A binder for this site on an RNA-binding protein from Pseudomonadota faces mixed chemistry. Nonpolar side chains on strands and loops lie alongside charged groups, and covering the former must be balanced against the cost of taking water away from the latter.

Target sequence: MATRTLALKGEYFDAIKAGTKPEEFRLLTPYWRKRLEGRSYERIELTKGYPARGDQTRRLSPPWRGYRVTTITHPHFGSEPVLVFAINVNL

Starting nanobody (VHH), numbered sequentially along the chain: QLQLVESGGGLVQAGGSLRLSCTASGSVTAMGWFRQGPGKEREFVAVIFWSAGITYYVDSVKGRFTISRDNAKNTLYLQMNSLKSEDTAVYYCAALTPTNDWRMYWGKGTRVTVSS

This is the structural model for those sequences.
Amino acid sequence: MATRTLALKGEYFDAIKAGTKPEEFRLLTPYWRKRLEGRSYERIELTKGYPARGDQTRRLSPPWRGYRVTTITHPHFGSEPVLVFAINVNL
Amino acid sequence: QLQLVESGGGLVQAGGSLRLSCTASGSVTAMGWFRQGPGKEREFVAVIFWSAGITYYVDSVKGRFTISRDNAKNTLYLQMNSLKSEDTAVYYCAALTPTNDWRMYWGKGTRVTVSS
């Protein structure tokens, strides 16, 4: 059964683990569209950075619950909104 | 540079319908509609992925608005039914191109006014 892996910055991983971050965003790039658009997985694996293969302390594996499409703003992208996949990362 | 030309805006009574159109001058990978009401921020309304035809909507318009496209005419549509005064806004066409992964091109907008 297929699993989707997302590597996260430590603060985002920790927030998901704490239950304070319900969604993880990815830009609507060709890379993410190919992997997410109309696709379904059994589980999503979330990693704190790029842990060693056996390091379970830096991994979370909730069920895949899909995504929605929305917008975000961020200074890195200027003042205009950008489209994102908002991936459900609730445990 | 991609150009987007909207049309179809106007004045309509609550409960009425309007159809917006937007023609793109070049290749797109996704197109969508945003709107900006008086004193509000520009908000997402709907998007269609151009090749696959997969659509997403903001919750407040689901069941009332339908986004669609005509690939041959390179044209995006928004069918707006059961219009409410809260739908009053300038509606903007937006598009993603193959060469800009995340930066959207914007149309000039078309005004929709829903009177009660």
């Amino acid at each position: 059964m297929a699993t989707r892996t997302l590597a996260l910055k430590g603060e985002y991983f920790d927030a998901i683990k704490a239950g304070t971050k319900p969604e993880e965003f990815r830009l609507l790039t060709p890379y993410w569209r190919k992997r997410l658009e109309g696709r379904s997985y059994e589980r999503i694996e979330l990693t704190k950075g790029y842990p060693a293969r056996g390091d379970q302390t830096r991994r979370l594996s909730p069920p895949w619950r899909g995504y929605r499409v929305t917008t975000i703003t961020h200074p890195h992208f200027g003042s205009e909104p950008v489209l994102v996949f908002a991936i459900n990362v609730n445990l | 540079q991609l150009q987007l030309v909207e049309s179809g805006g106007g004045l309509v009574q609550a409960g009425g319908s309007l159809r917006l159109s937007c023609t793109a001058s070049g290749s797109v990978t996704a197109m969508g509609w945003f709107r900006q009401g008086p004193g509000k921020e520009r908000e997402f309304v709907a998007v269609i992925f151009w090749s696959a035809g997969i659509t997403y909507y903001v919750d407040s318009v689901k069941g009332r608005f339908t986004i669609s496209r005509d690939n041959a005419k390179n044209t995006l549509y928004l069918q707006m039914n059961s219009l409410k005064s809260e739908d009053t806004a300038v509606y903007y066409c937006a598009a993603l191109t193959p060469t800009n992964d995340w930066r959207m091109y914007w149309g000039k907008g078309t005004r929709v006014t829903v009177s009660s």

All structures and binding changes described here are computational predictions, not observations. Each candidate is compared with the reference, the best design up to that point. Residues belong to the binder unless identified as the target's.

## Candidate 1: D101K

Asp101 of the starting design rests against target Thr29 and Pro30, and D101K reverses its charge. The candidate ranks worse. It adopts no reliable pose, so contacts cannot show whether charge or length is responsible.

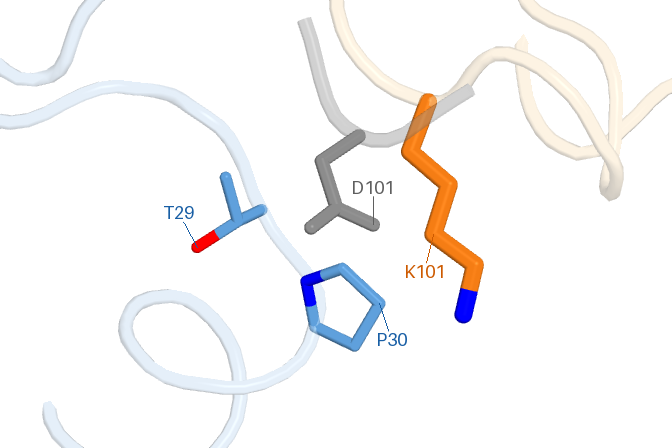
D101K beside target Thr29 and Pro30, with the old side chain gray, the new one orange and target residues blue. The close-ups each come from a single predicted structure, whose polar contacts are dashed; the text counts only contacts that most of the models share.

## Candidate 2: T29D/F49K/W102N

Binder Thr29 grazes target Arg33, Phe49 contacts target Leu28, Glu37 and Phe85, and Trp102 covers target Leu27, Phe77 and Val82. With all three replaced, predicted binding is greatly reduced. No dependable pose emerges, plausibly because two aromatic rings give way to polar groups.

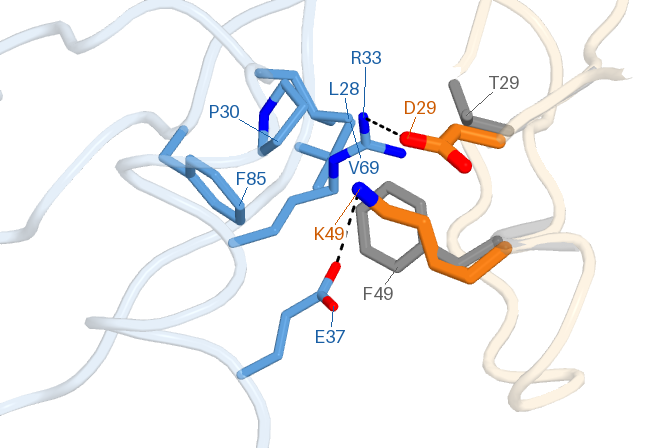
F49K and T29D near target Leu28, Arg33, Glu37 and Phe85.

## Candidate 3: F49H/M104L

Histidine replaces Phe49 beside target Leu28, Glu37 and Phe85, while leucine replaces Met104 against target Leu83. The modelled interface improves, and this becomes the reference.

His49 keeps contact with target Leu28 and hydrogen-bonds to target Arg33 and Glu37, while Tyr56 also gains a hydrogen bond to that glutamate. Leu104 makes only light contact, and Leu96 eases off target Leu28. The added polar bonds may explain the gain, but neither replacement is tested alone.

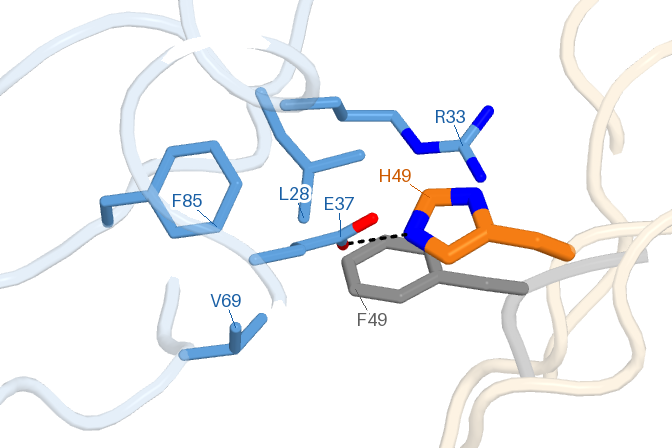
F49H among target Leu28, Arg33, Glu37 and Phe85.

## Candidate 4: Y56W

Tyr56 hydrogen-bonds to target Glu37 and Tyr67 and lies against both, as well as target Val69. Tryptophan here is predicted to be severely damaging. The binder cannot be placed with confidence, perhaps because the indole is bulkier and lacks the hydroxyl.

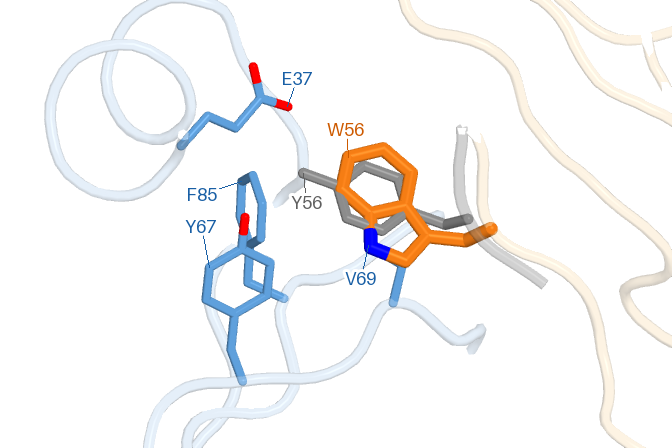
Y56W with target Glu37, Tyr67 and Val69.

## Candidate 5: H49A/I54H/W102K

His49 bonds to target Arg33 and Glu37, Ile54 touches that same glutamate, and Trp102 spans target Leu27, Phe77 and Val82. The triple replacement is predicted to bind worse.

Ala49 loses the hydrogen bonds, His54 preserves its contact, and Lys102 reaches only target Leu27. The losses apparently outweigh a new salt bridge from Arg103 to target Glu80 and a backbone hydrogen bond from binder Thr29 to target Arg33.

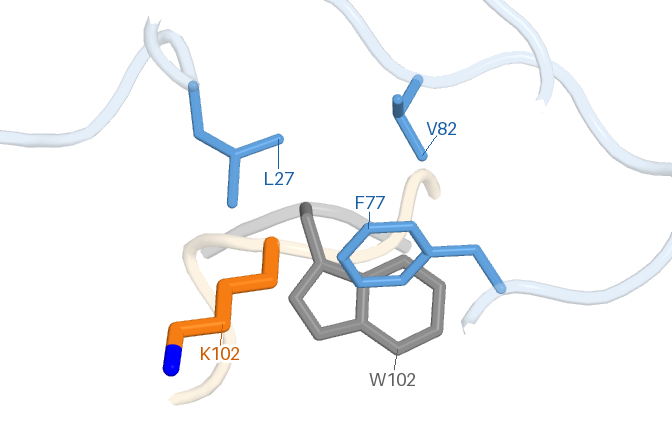
W102K beside target Leu27, Phe77 and Val82.

## Candidate 6: Y56N/L96R/W102Y

These replacements affect Tyr56, bonded to target Glu37 and Tyr67; Leu96, skimming target Leu28 and Leu83; and Trp102, on its nonpolar patch. The candidate ranks far worse and has no trustworthy pose. Removing the ring at 56 or putting a charge near leucines could each contribute.

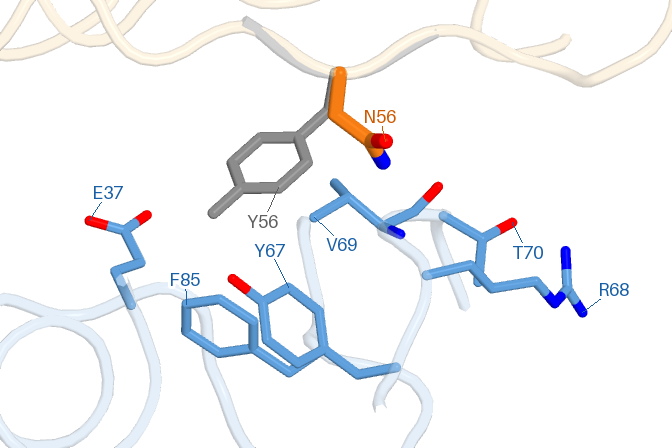
Y56N laid onto the reference pose, near target Glu37, Tyr67 and Val69.

## Candidate 7: I54K/D101V/W102V

In the reference, Ile54 meets target Glu37, Asp101 meets target Thr29, and Trp102 covers target Leu27, Phe77 and Val82. Predicted binding is essentially unchanged by the replacements, and the reference stays.

Lys54 scarcely reaches the glutamate, Val101 contacts target Pro30, and Val102 retains target Leu27 and Val82. A smaller hydrophobic group may suffice at 102, although the other replacements could be masking a loss.

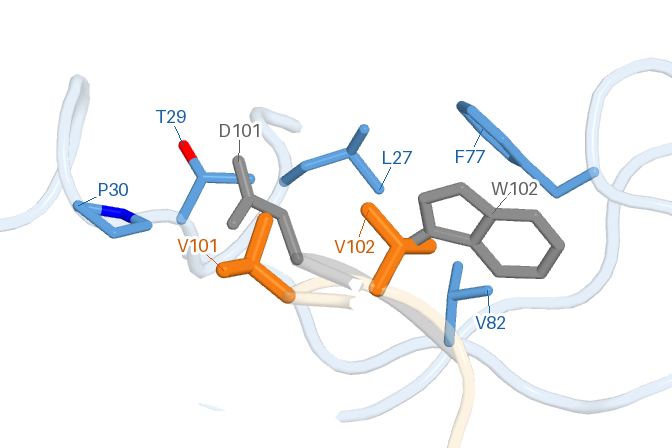
W102V and D101V with target Leu27, Thr29, Pro30, Phe77 and Val82.

## Candidate 8: A52D

Ala52, which just brushes target Arg33, becomes aspartate. This candidate is predicted to bind far better and becomes the reference. Asp52 forms a salt bridge with the arginine, which sits on a target helix. The charge pairing probably more than repays the loss of the hydrogen bond between His49 and target Glu37.

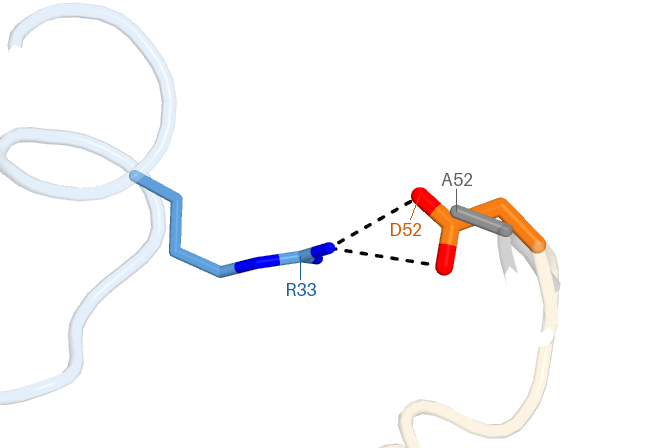
A52D beside target Arg33.

## Candidate 9: W102A

Alanine removes the indole that lies over target Leu27, Phe77 and Val82. The modelled interface deteriorates sharply. Ala102 touches only the leucine, and Asp101 loses contact with target Thr29. A methyl group seems too small to cover this patch.

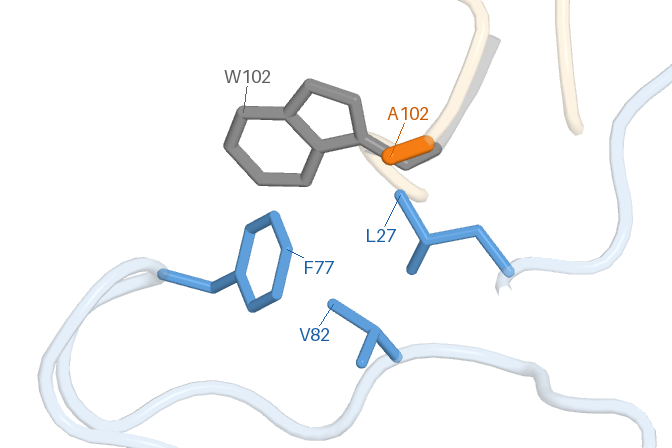
W102A with target Leu27, Phe77 and Val82.

## Candidate 10: L104N

Leu104, lightly touching target Pro81 and Leu83, gives way to a polar side chain of similar size. Predicted binding is strongly reduced. The contacts do not explain this: Asn104 remains peripheral, and Phe34, Asp101 and Trp106 even gain packing.

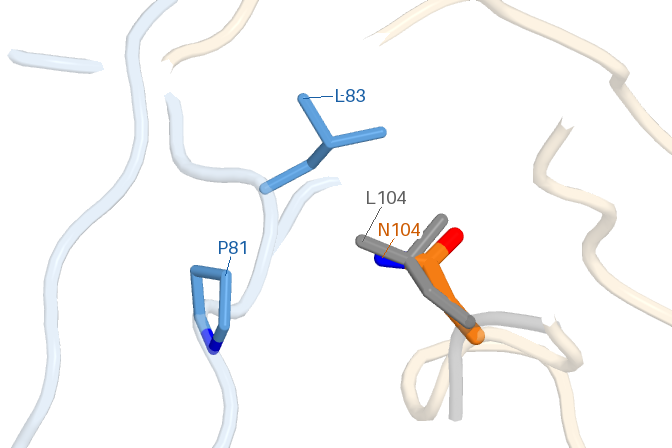
L104N near target Pro81 and Leu83.

## Candidate 11: I54T/Y56W

Ile54 now only skims target Arg33 and Glu37, whereas Tyr56 still bonds to target Glu37 and Tyr67. The double replacement ranks far worse, without a convincing pose. Y56W behaves this way alone, so it is probably sufficient to account for the result.

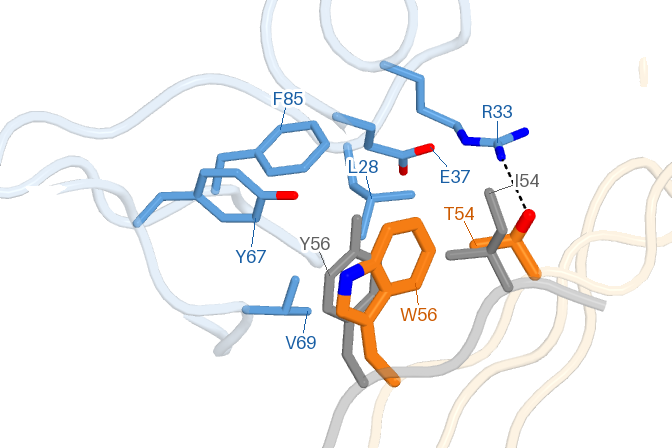
Y56W and I54T among target Arg33, Glu37, Tyr67 and Val69.

## Candidate 12: D52E/Y56M/W102L

This candidate lengthens the acid paired with target Arg33 and removes the rings facing target Tyr67 and Phe77. The combination is predicted to be highly damaging. Its placement is uncertain; losing Tyr56 is a likely cause, and glutamate at 52 cannot be judged separately.

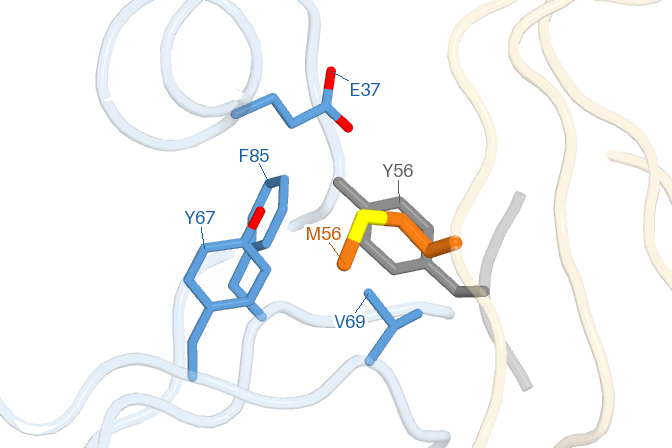
Y56M with target Glu37, Tyr67 and Val69.

## Candidate 13: H49L/D101T

His49 lies against target Leu28 and Arg33, hydrogen-bonding to the latter, and Asp101 contacts target Thr29. With leucine and threonine in their places, the modelled interface deteriorates. Leu49 keeps the packing without the bond, and Thr101 makes only glancing contact. Either loss could be responsible.

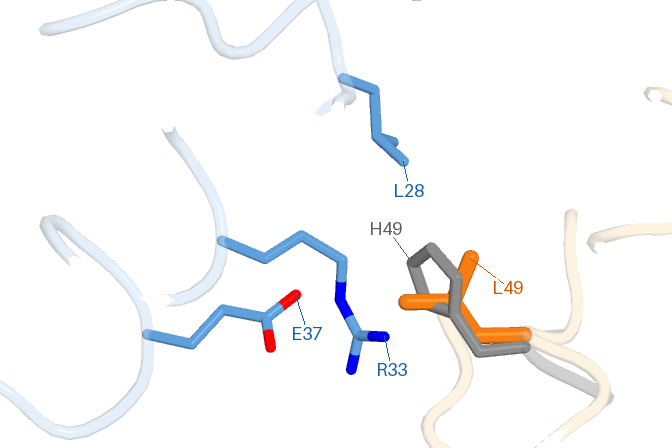
H49L beside target Leu28, Arg33 and Glu37.

## Candidate 14: D52A/D101N/L104F

Before replacement, Asp52 pairs with target Arg33, Asp101 touches target Thr29, and Leu104 grazes target Pro81 and Leu83. The candidate is predicted to bind much worse. Asn101 meets target Pro30, Phe104 meets target Leu83, and packing grows elsewhere, but the salt bridge disappears. Given candidate 8, that loss probably dominates.

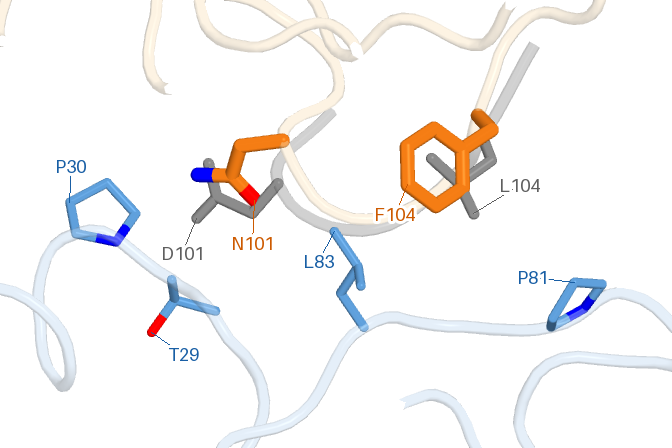
L104F and D101N near target Thr29, Pro30, Pro81 and Leu83.

## Candidate 15: Y56L

Leucine replaces the tyrosine that contacts target Glu37, Tyr67 and Val69. Predicted binding is greatly reduced, and no reliable pose remains. Hydrophobicity alone seems inadequate where tyrosine offers both a flat ring and hydrogen bonds.

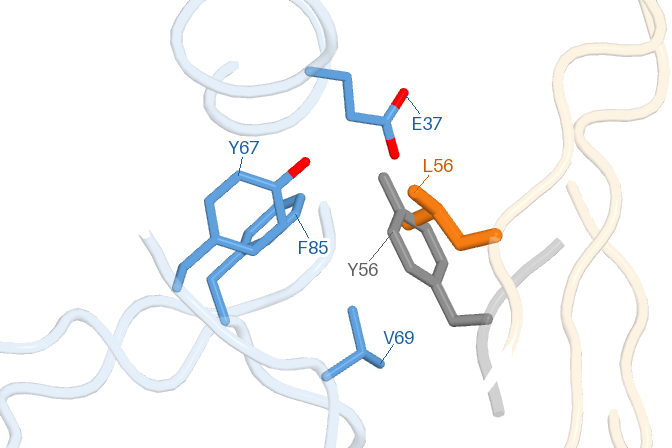
Y56L with target Glu37, Tyr67 and Val69.

## Candidate 16: I54V

Ile54, at the fringe of target Arg33 and Glu37, is shortened by one carbon. The replacement is predicted to be tolerated, ranking about level with the reference, which is retained. Val54 makes the same faint contacts, suggesting that the extra carbon contributes little.

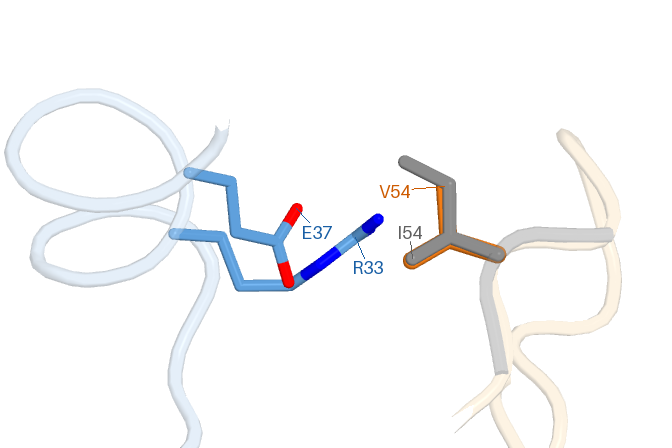
I54V near target Arg33 and Glu37.

## Candidate 17: L96I/D101P

Leu96 brushes target Leu28 and Leu83, and Asp101 rests on target Thr29. The candidate carrying isoleucine and proline ranks far worse.

Ile96 settles against target Leu83, but Pro101 has no lasting contact. Trp102 loses target Val82, and Trp106 loses its hydrogen bond to target Glu80. Proline's restricted backbone may reshape this binder loop, although its effect is not isolated.

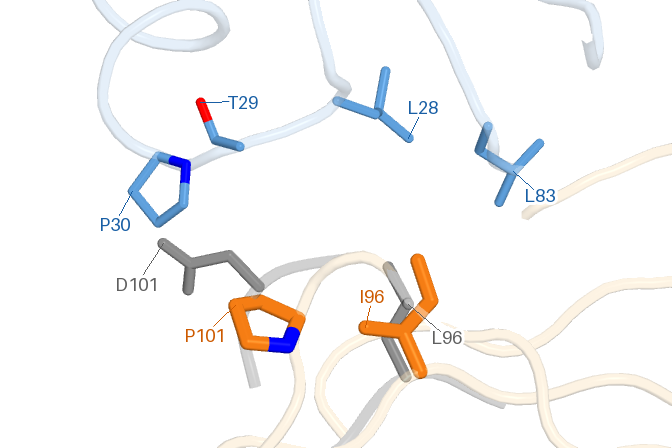
L96I and D101P with target Leu28, Thr29, Pro30 and Leu83.

## Candidate 18: T29Y/H49F/D101Y

Binder Thr29 has no persistent contact, His49 touches target Leu28 and bonds to target Arg33, and Asp101 meets target Thr29. Together the replacements are predicted to be advantageous, giving a new reference.

Tyr29 hydrogen-bonds to the backbone of target Leu28 and lies against target Pro30, while Tyr101 covers target Thr29 and Pro30. Phe49 preserves packing without the hydrogen bond, and Trp102 loses target Val82. The tyrosine contacts plausibly outweigh these losses, but no single replacement can be credited.

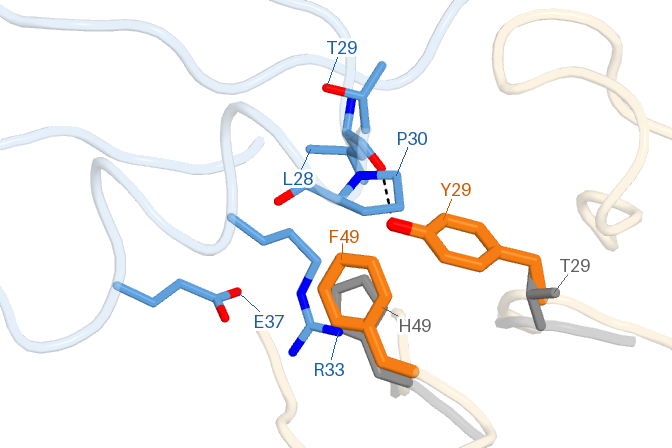
H49F and T29Y among target Leu28, Thr29, Pro30 and Arg33.

## What the target asks of a binder

Candidate 18 is the best design overall, ranking far better than the start, with a confidently predicted interface. It carries T29Y/A52D/D101Y/M104L, with position 49 back to phenylalanine.

Its sequence: QLQLVESGGGLVQAGGSLRLSCTASGSVYAMGWFRQGPGKEREFVAVIFWSDGITYYVDSVKGRFTISRDNAKNTLYLQMNSLKSEDTAVYYCAALTPTNYWRLYWGKGTRVTVSS

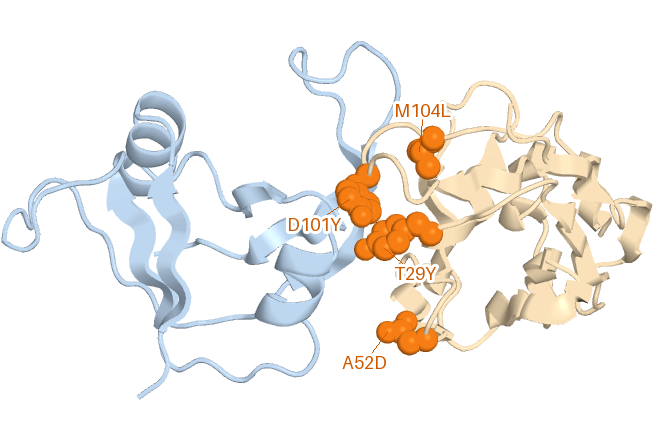
The final complex, with the target pale blue, the binder pale orange and side chains that differ from the start as orange spheres.

The predictions most clearly favor aspartate at 52, paired with target Arg33, and tyrosine at 56, bonded to target Glu37 and Tyr67. They also favor hydrophobic bulk at 102 over target Leu27 and Phe77 and, as a group, aromatic rings at 29, 49 and 101 around target Leu28 to Pro30. Phe34, Phe44 and Trp106 supply further packing on target Val69, Thr71, Pro81 and Leu83, but are never varied.

Position 54 accepts valine as readily as isoleucine. The predictions argue against replacing Tyr56, removing the charge at 52, shrinking 102 to alanine or exchanging Leu104 for asparagine, however slight that leucine's contacts appear. At 101 they disfavor lysine and, less certainly, proline.